The starting design is a 77-residue minibinder that lays two helices against a largely hydrophobic patch on the S subunit of a restriction endonuclease from Ureaplasma parvum. Every structure and binding outcome here is computed, not measured.

Target: MTFSIGSIMSIYKLYELVNIYKGSNLITKKYIEQNEGIYPVISSKTTENGVYGFINTYDYEKDKITMSSDGENAGTTFWQEKNFSLTNHALVFIMNKLIKYNYKYLFLTLKKHESKIKELIISGSTRPSVSLSLLKSINIKLPSIEEQNAIIDIIEQVITCSIFYY

Starting binder: MTRLELLRKLLEAAEKFKEENPEASGEVYVYLDKDGEPVVSRDPPDDGDIELYRIKAANSSELLAQVIAKGIPVEIA

The binder's first helix sets L4, L7 and L11 along a target helix bearing I151, I154, I155 and V158. Its second helix rests L64, A65 and I68 on the target's L108, I159, I163 and Y166. Mutations are always in the binder, and each mutant is made from, and compared with, the running best.

Q: What does L7->F + A69->L + I72->L + A77->L do? L7 lies on the target's I151 and I154, A69 grazes its K112, and I72 and A77 have no lasting contact.

A: Computed binding goes up, and this mutant becomes the running best. The pose shifts, and F7 adds target I155. L69 meets the target's K111, K112 and Y166, L72 its L108, and both form backbone hydrogen bonds to K112. L77 pairs backbones with target N139. Broader hydrophobic coverage probably helps, though no single mutation can be credited.

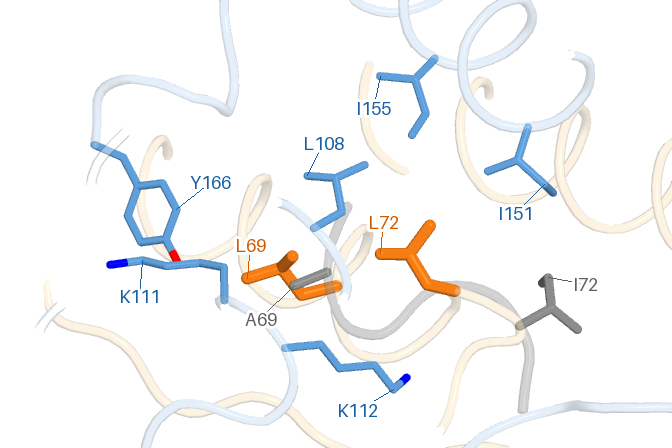
A69->L and I72->L near target L108, K111, K112 and Y166, with old side chains gray, new ones orange and target residues blue. Dashes in these pictures mark polar contacts in a single prediction; the text goes by what most predictions agree on, which may be fewer bonds.

Q: How about R8->Y + P73->S? R8 hydrogen-bonds to target Q157 and leans on I154, while P73 touches target I151 and makes a backbone hydrogen bond to Y105.

A: The mutant is predicted to bind far worse, with no reliable pose. Losing arginine's polar reach or proline's stiffening of the loop could be responsible.

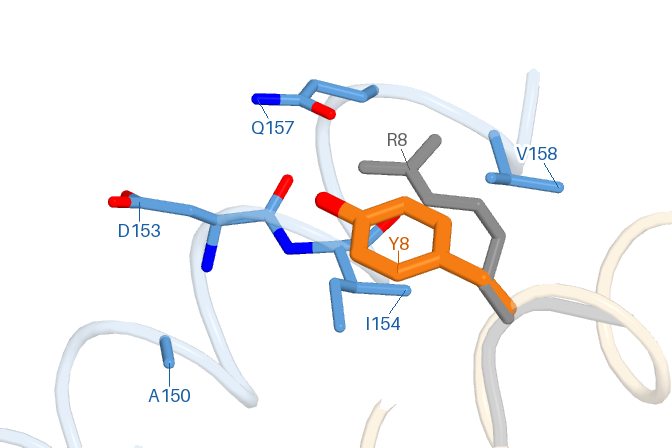
R8->Y, overlaid on the earlier pose, near target I154 and Q157.

Q: In the first helix, E12 rests on target V158. What happens with E12->R?

A: This is predicted to be harmful. R12 only brushes V158. The charge reversal may matter, but contact with an uncharged valine explains little.

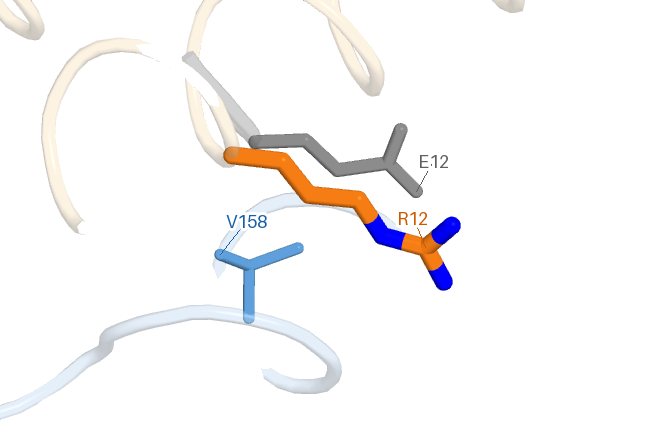
E12->R beside target V158.

Q: What about I68->H, in the second helix, where isoleucine sits against the target's I159 and I163?

A: Computed binding goes down. H68 keeps both neighbors, so the likely trouble is chemistry: a polar ring is a poorer partner for isoleucines than a branched hydrocarbon.

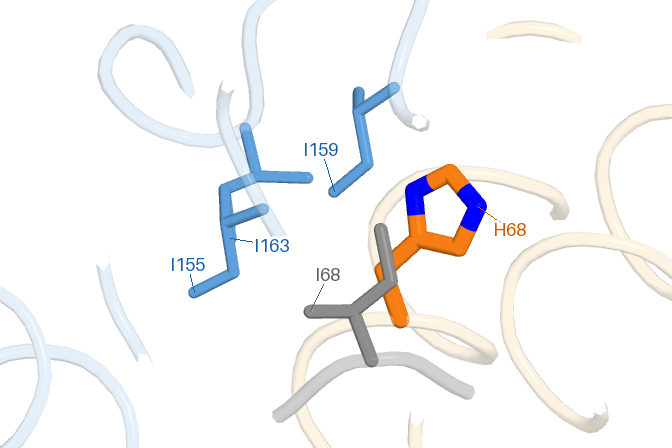
I68->H among target I155, I159 and I163.

Q: In the binder's tail, E75 has a salt bridge and backbone pairing with target K141, and L77 touches target I11 and pairs with N139. How does E75->L + L77->F fare?

A: It is predicted to be very damaging, and no trustworthy pose emerges. Leucine cannot form the salt bridge, and phenylalanine may crowd the tail. Either could loosen its hold on the target's strand.

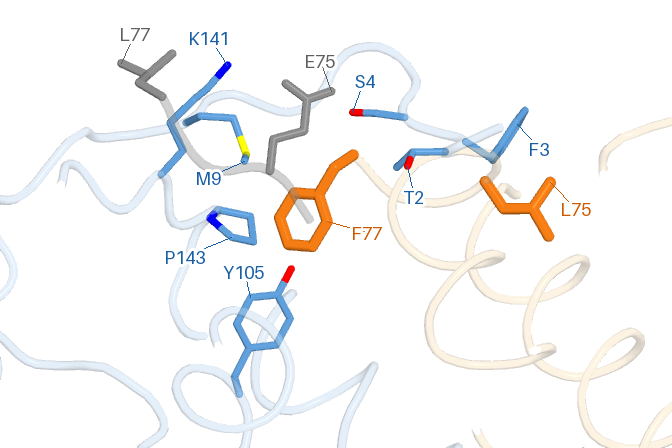
E75->L and L77->F, overlaid on the earlier pose, with target F3, M9 and K141.

Q: What comes of L11->I + E15->S? L11 covers the target's I154, I155, V158 and I159, and E15 hydrogen-bonds to its T160.

A: The pair is expected to reduce affinity sharply. I11 retains only target I154 and V158, S15 falls short of T160, and the binder's L4, R8 and E12 lose contacts too. Less reach at these positions seems to unseat the first helix.

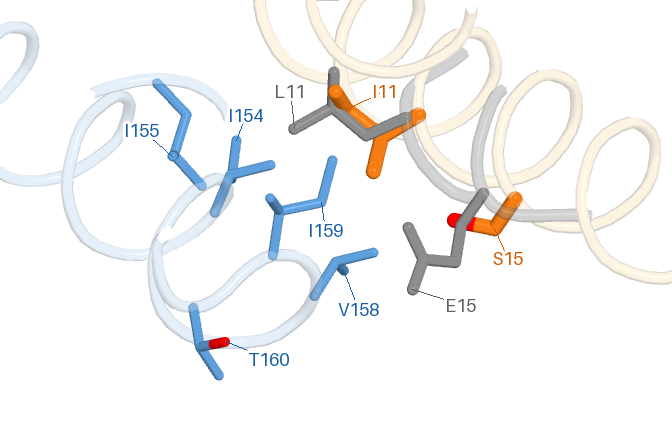
L11->I and E15->S facing target I154, I155, V158, I159 and T160.

Q: And E12->K + A65->G, where E12 touches target V158 and A65 touches target Y166?

A: Computed binding drops steeply. K12 hardly reaches V158, and G65 leaves Y166 and just skims target I163. Lysine repeats the earlier charge reversal, while glycine removes a packing surface and may weaken the helix.

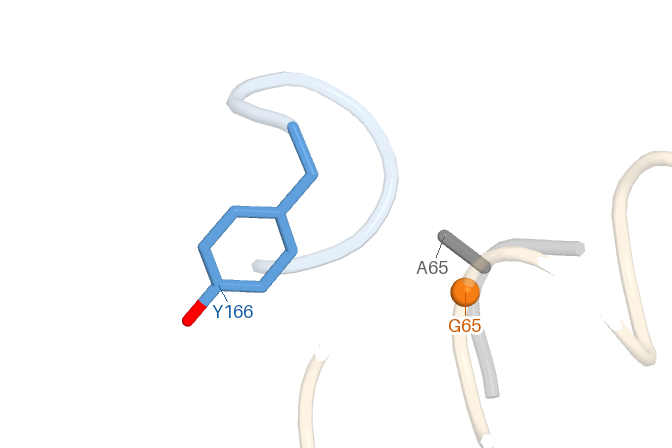
A65->G next to target Y166.

Q: What follows from F7->Y + L52->M + L64->Y + V74->F? F7 lies on the target's I151, I154 and I155, L52 grazes its M1, and L64 meets its I159. V74 touches target Y105 and K112, with a backbone hydrogen bond to H113.

A: This mutant is predicted to bind worse. Y7 keeps only I155, Y64 adds target C161, and M52 and F74 have no stable contact. A hydroxyl among isoleucines and a bulky ring in the loop are both plausible culprits.

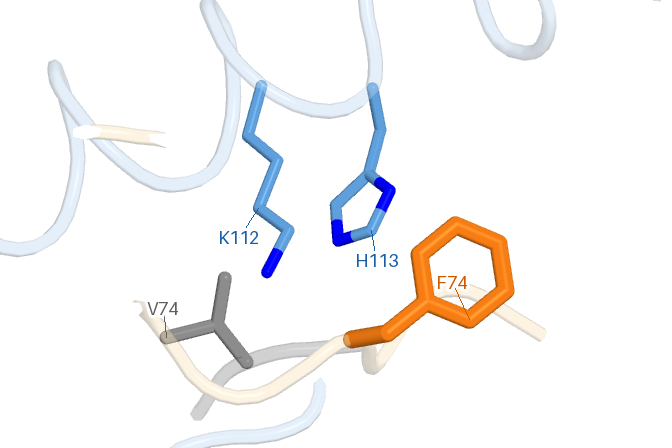
V74->F near target K112 and H113, with the old binder overlaid on the new pose.

Q: A65 still touches only the target's Y166. What does A65->F do?

A: It is predicted to be helpful and joins the running best. F65 keeps Y166 and reaches target L108 and K111, although the binder's L69 and I76 give up some contacts. The ring probably covers nonpolar surface that alanine leaves open, including the lysine's hydrocarbon stem.

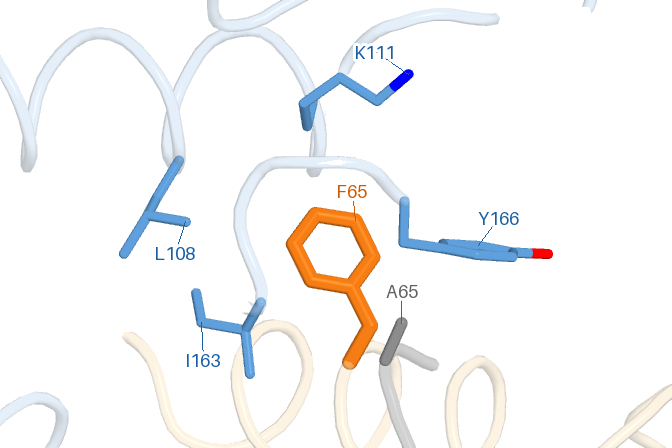
A65->F with target L108, K111, I163 and Y166.

Q: How does K18->I + L64->Y + F65->G + L72->Q turn out? K18 skims target C161, and L64 touches target I159 and I163. F65 lies on the target's L108, K111 and Y166, and L72 on its Y105, L108 and K112.

A: It is predicted to be severely damaging, leaving the pose uncertain. Removing the ring at 65 and making 72 polar probably strips the cover from target L108, though the other mutations may contribute.

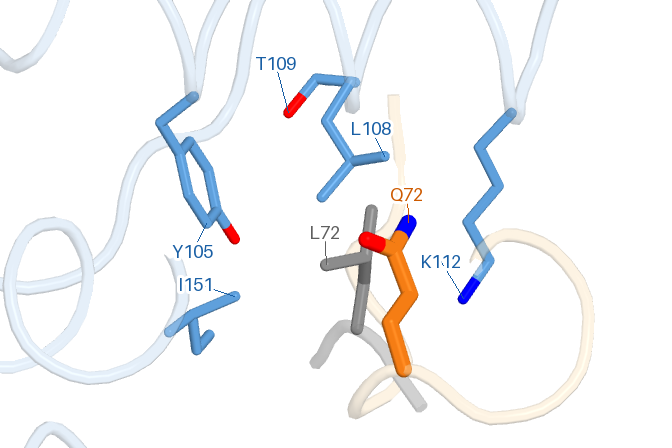
L72->Q near target Y105, L108 and K112.

Q: L11 sits on the target's I155 and V158, and L77 now lies on its H113, K116 and I117. What about L11->K + L77->A?

A: Predicted binding goes down. The pose shifts, with K11 trading I155 for target I154, and A77 settling by target N139 and K141. A charge in the first helix's hydrophobic face is a likely cost, but the smaller tail residue may matter too.

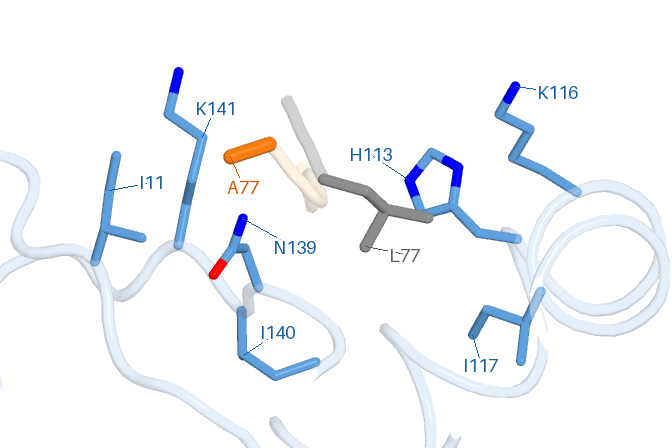
L77->A with target H113, K116, I117, N139 and K141.

Q: What is the effect of G71->A + V74->S? G71, in the second helix, has no persistent contact, and V74 just brushes target M9.

A: The pair is expected to enhance affinity, and both mutations are carried forward. A71 grazes target F3, while S74 touches target T109 and makes a backbone hydrogen bond to H113. The binder's P73 and E75 regain backbone bonds to target Y105 and K141. Alanine may steady the helix while serine lets the loop settle.

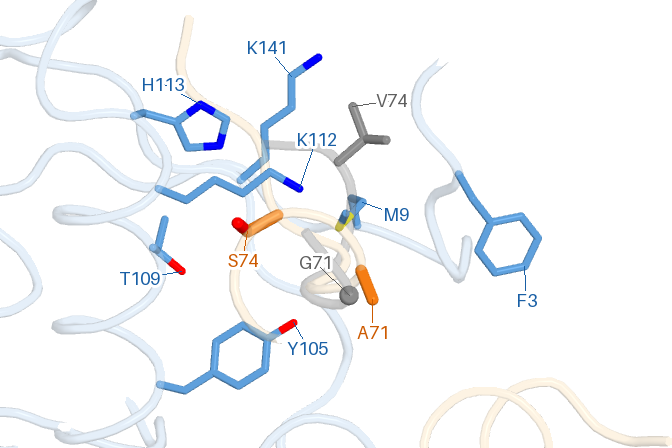
G71->A and V74->S near target F3, T109 and H113, with the old binder overlaid on the new pose.

Q: What about R3->P + L10->I? R3 lightly touches the target's I5, G6 and S7, and L10 rests on its F3.

A: Computed binding is about the same, so the running best stands. P3 meets target F3 and I5, while I10 loses contact. These positions may matter little, or the effects may cancel.

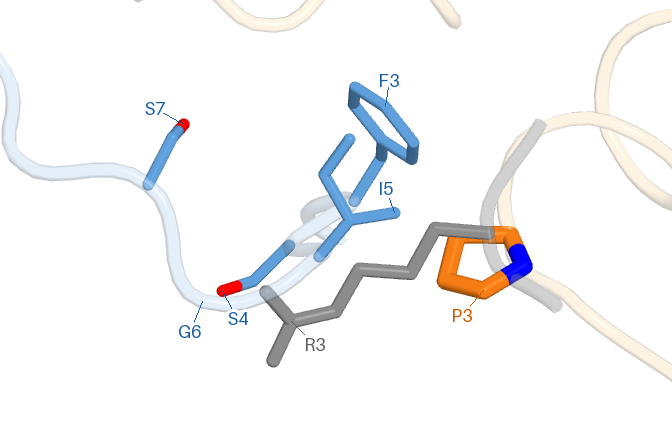
R3->P beside target F3, I5, G6 and S7.

Q: Where does R8->Y + L64->Y + L72->A + L77->T lead? R8 engages target I154 and Q157, L64 touches target I159, L72 covers target Y105, L108 and K112, and L77 pairs backbones with target N139.

A: The mutant is predicted to bind much worse. Y8 loses the Q157 hydrogen bond, and A72 keeps its backbone bond to K112 but packs only against Y105. Y64 and T77 preserve the old contacts, which points suspicion toward positions 8 and 72.

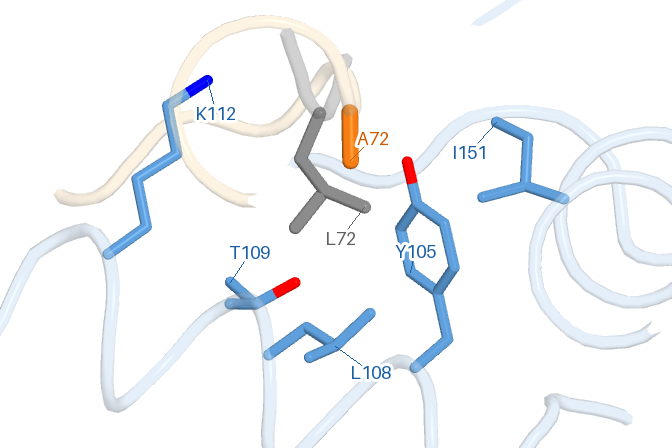
L72->A with target Y105, L108 and K112.

Q: S74 touches target T109 and bonds through its backbone to H113. What does the reversion S74->V do?

A: It is expected to reduce affinity. V74 keeps those contacts and adds target Y105 and K112, but the binder's L69 loses target L108 and its L72 stops packing against K112. Valine may displace its neighbors. This mutant isolates a predicted benefit of serine, and shows that extra contacts at one position can mislead.

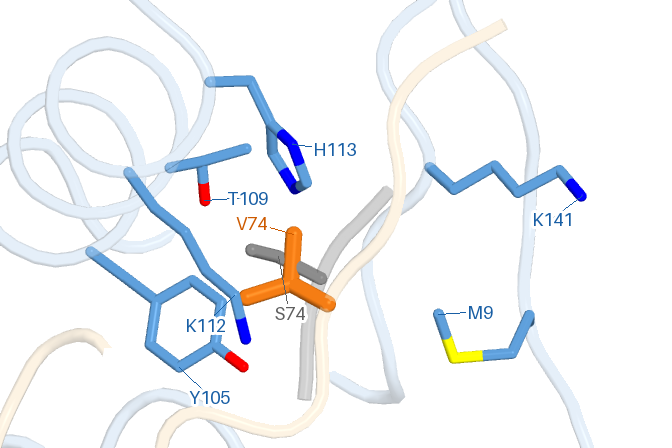
S74->V among target Y105, T109, K112 and H113.

Q: I76, in the tail, lies on the target's H113, K116 and I117. How does I76->L do?

A: It is predicted to be harmless but brings no gain, and is not kept. L76 merely brushes K116, suggesting that this packing contributes little.

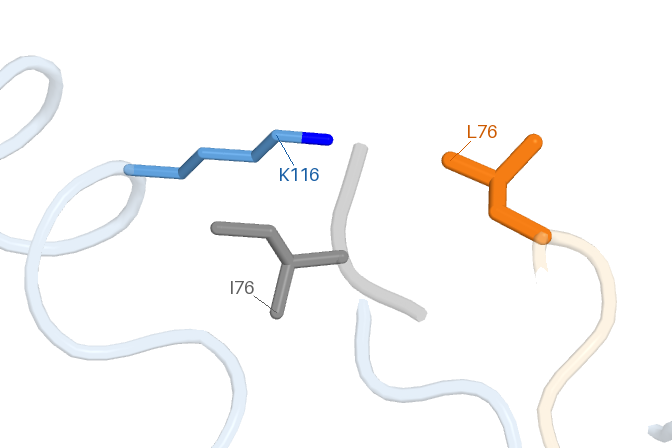
I76->L near target K116, with the old binder overlaid on the new pose.

Q: What happens with Y53->F + S61->D + F65->E + I76->N? Y53 grazes target M1 and F3, and S61 hydrogen-bonds to target Y166. F65 touches the target's K111, I163 and Y166, and I76 its H113, K116 and I117.

A: The set is predicted to be tolerated, with no clear change, and the running best stays. F53, D61 and N76 make little or no contact. E65 touches target I163 and F164 and hydrogen-bonds to the F164 backbone, which may make up for the lost ring.

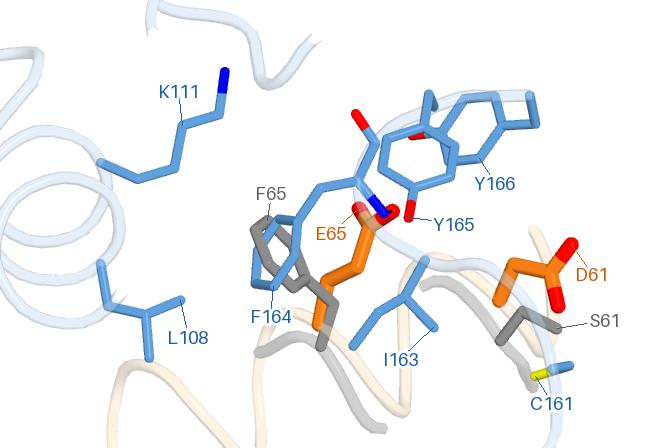
F65->E and S61->D near target C161, I163, F164 and Y166.

The best design overall carries L7->F + A65->F + A69->L + G71->A + I72->L + V74->S + A77->L. It is predicted to bind far better than the start, with a confidently modelled interface.

Final binder: MTRLELFRKLLEAAEKFKEENPEASGEVYVYLDKDGEPVVSRDPPDDGDIELYRIKAANSSELLFQVILKALPSEIL

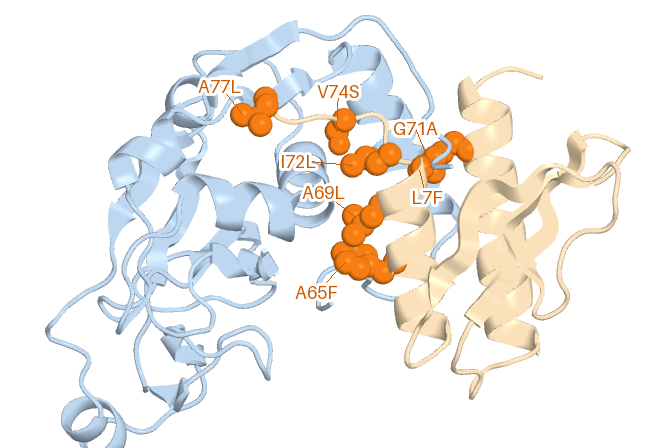
The final complex, with the target pale blue, the binder pale orange and side chains that differ from the start as orange spheres.

For this target, the predictions favor broad hydrophobic coverage. The binder's F7 and L11 cover the target helix from I151 to V158, L64 and I68 meet the target's I159 and I163, and L69 and L72 lie across its L108 and K112. At binder position 65, phenylalanine beats alanine, though glutamate is tolerated alongside other changes.

Around that core, the predictions favor keeping the binder's E12, its R8 for target Q157 and its E75 for target K141. They prefer a small serine to valine at 74, in a loop and tail whose backbone bonds to the target's Y105, K112, H113, N139 and K141. Position 76 is forgiving.

The clearest things to avoid, each predicted to be harmful alone, are arginine at 12, histidine at 68 and valine at 74. Tyrosine at 8 or 64, glycine at 65, lysine at 11 and a small or polar residue at 72 also look unfavorable, but they appear only in combination with other mutations.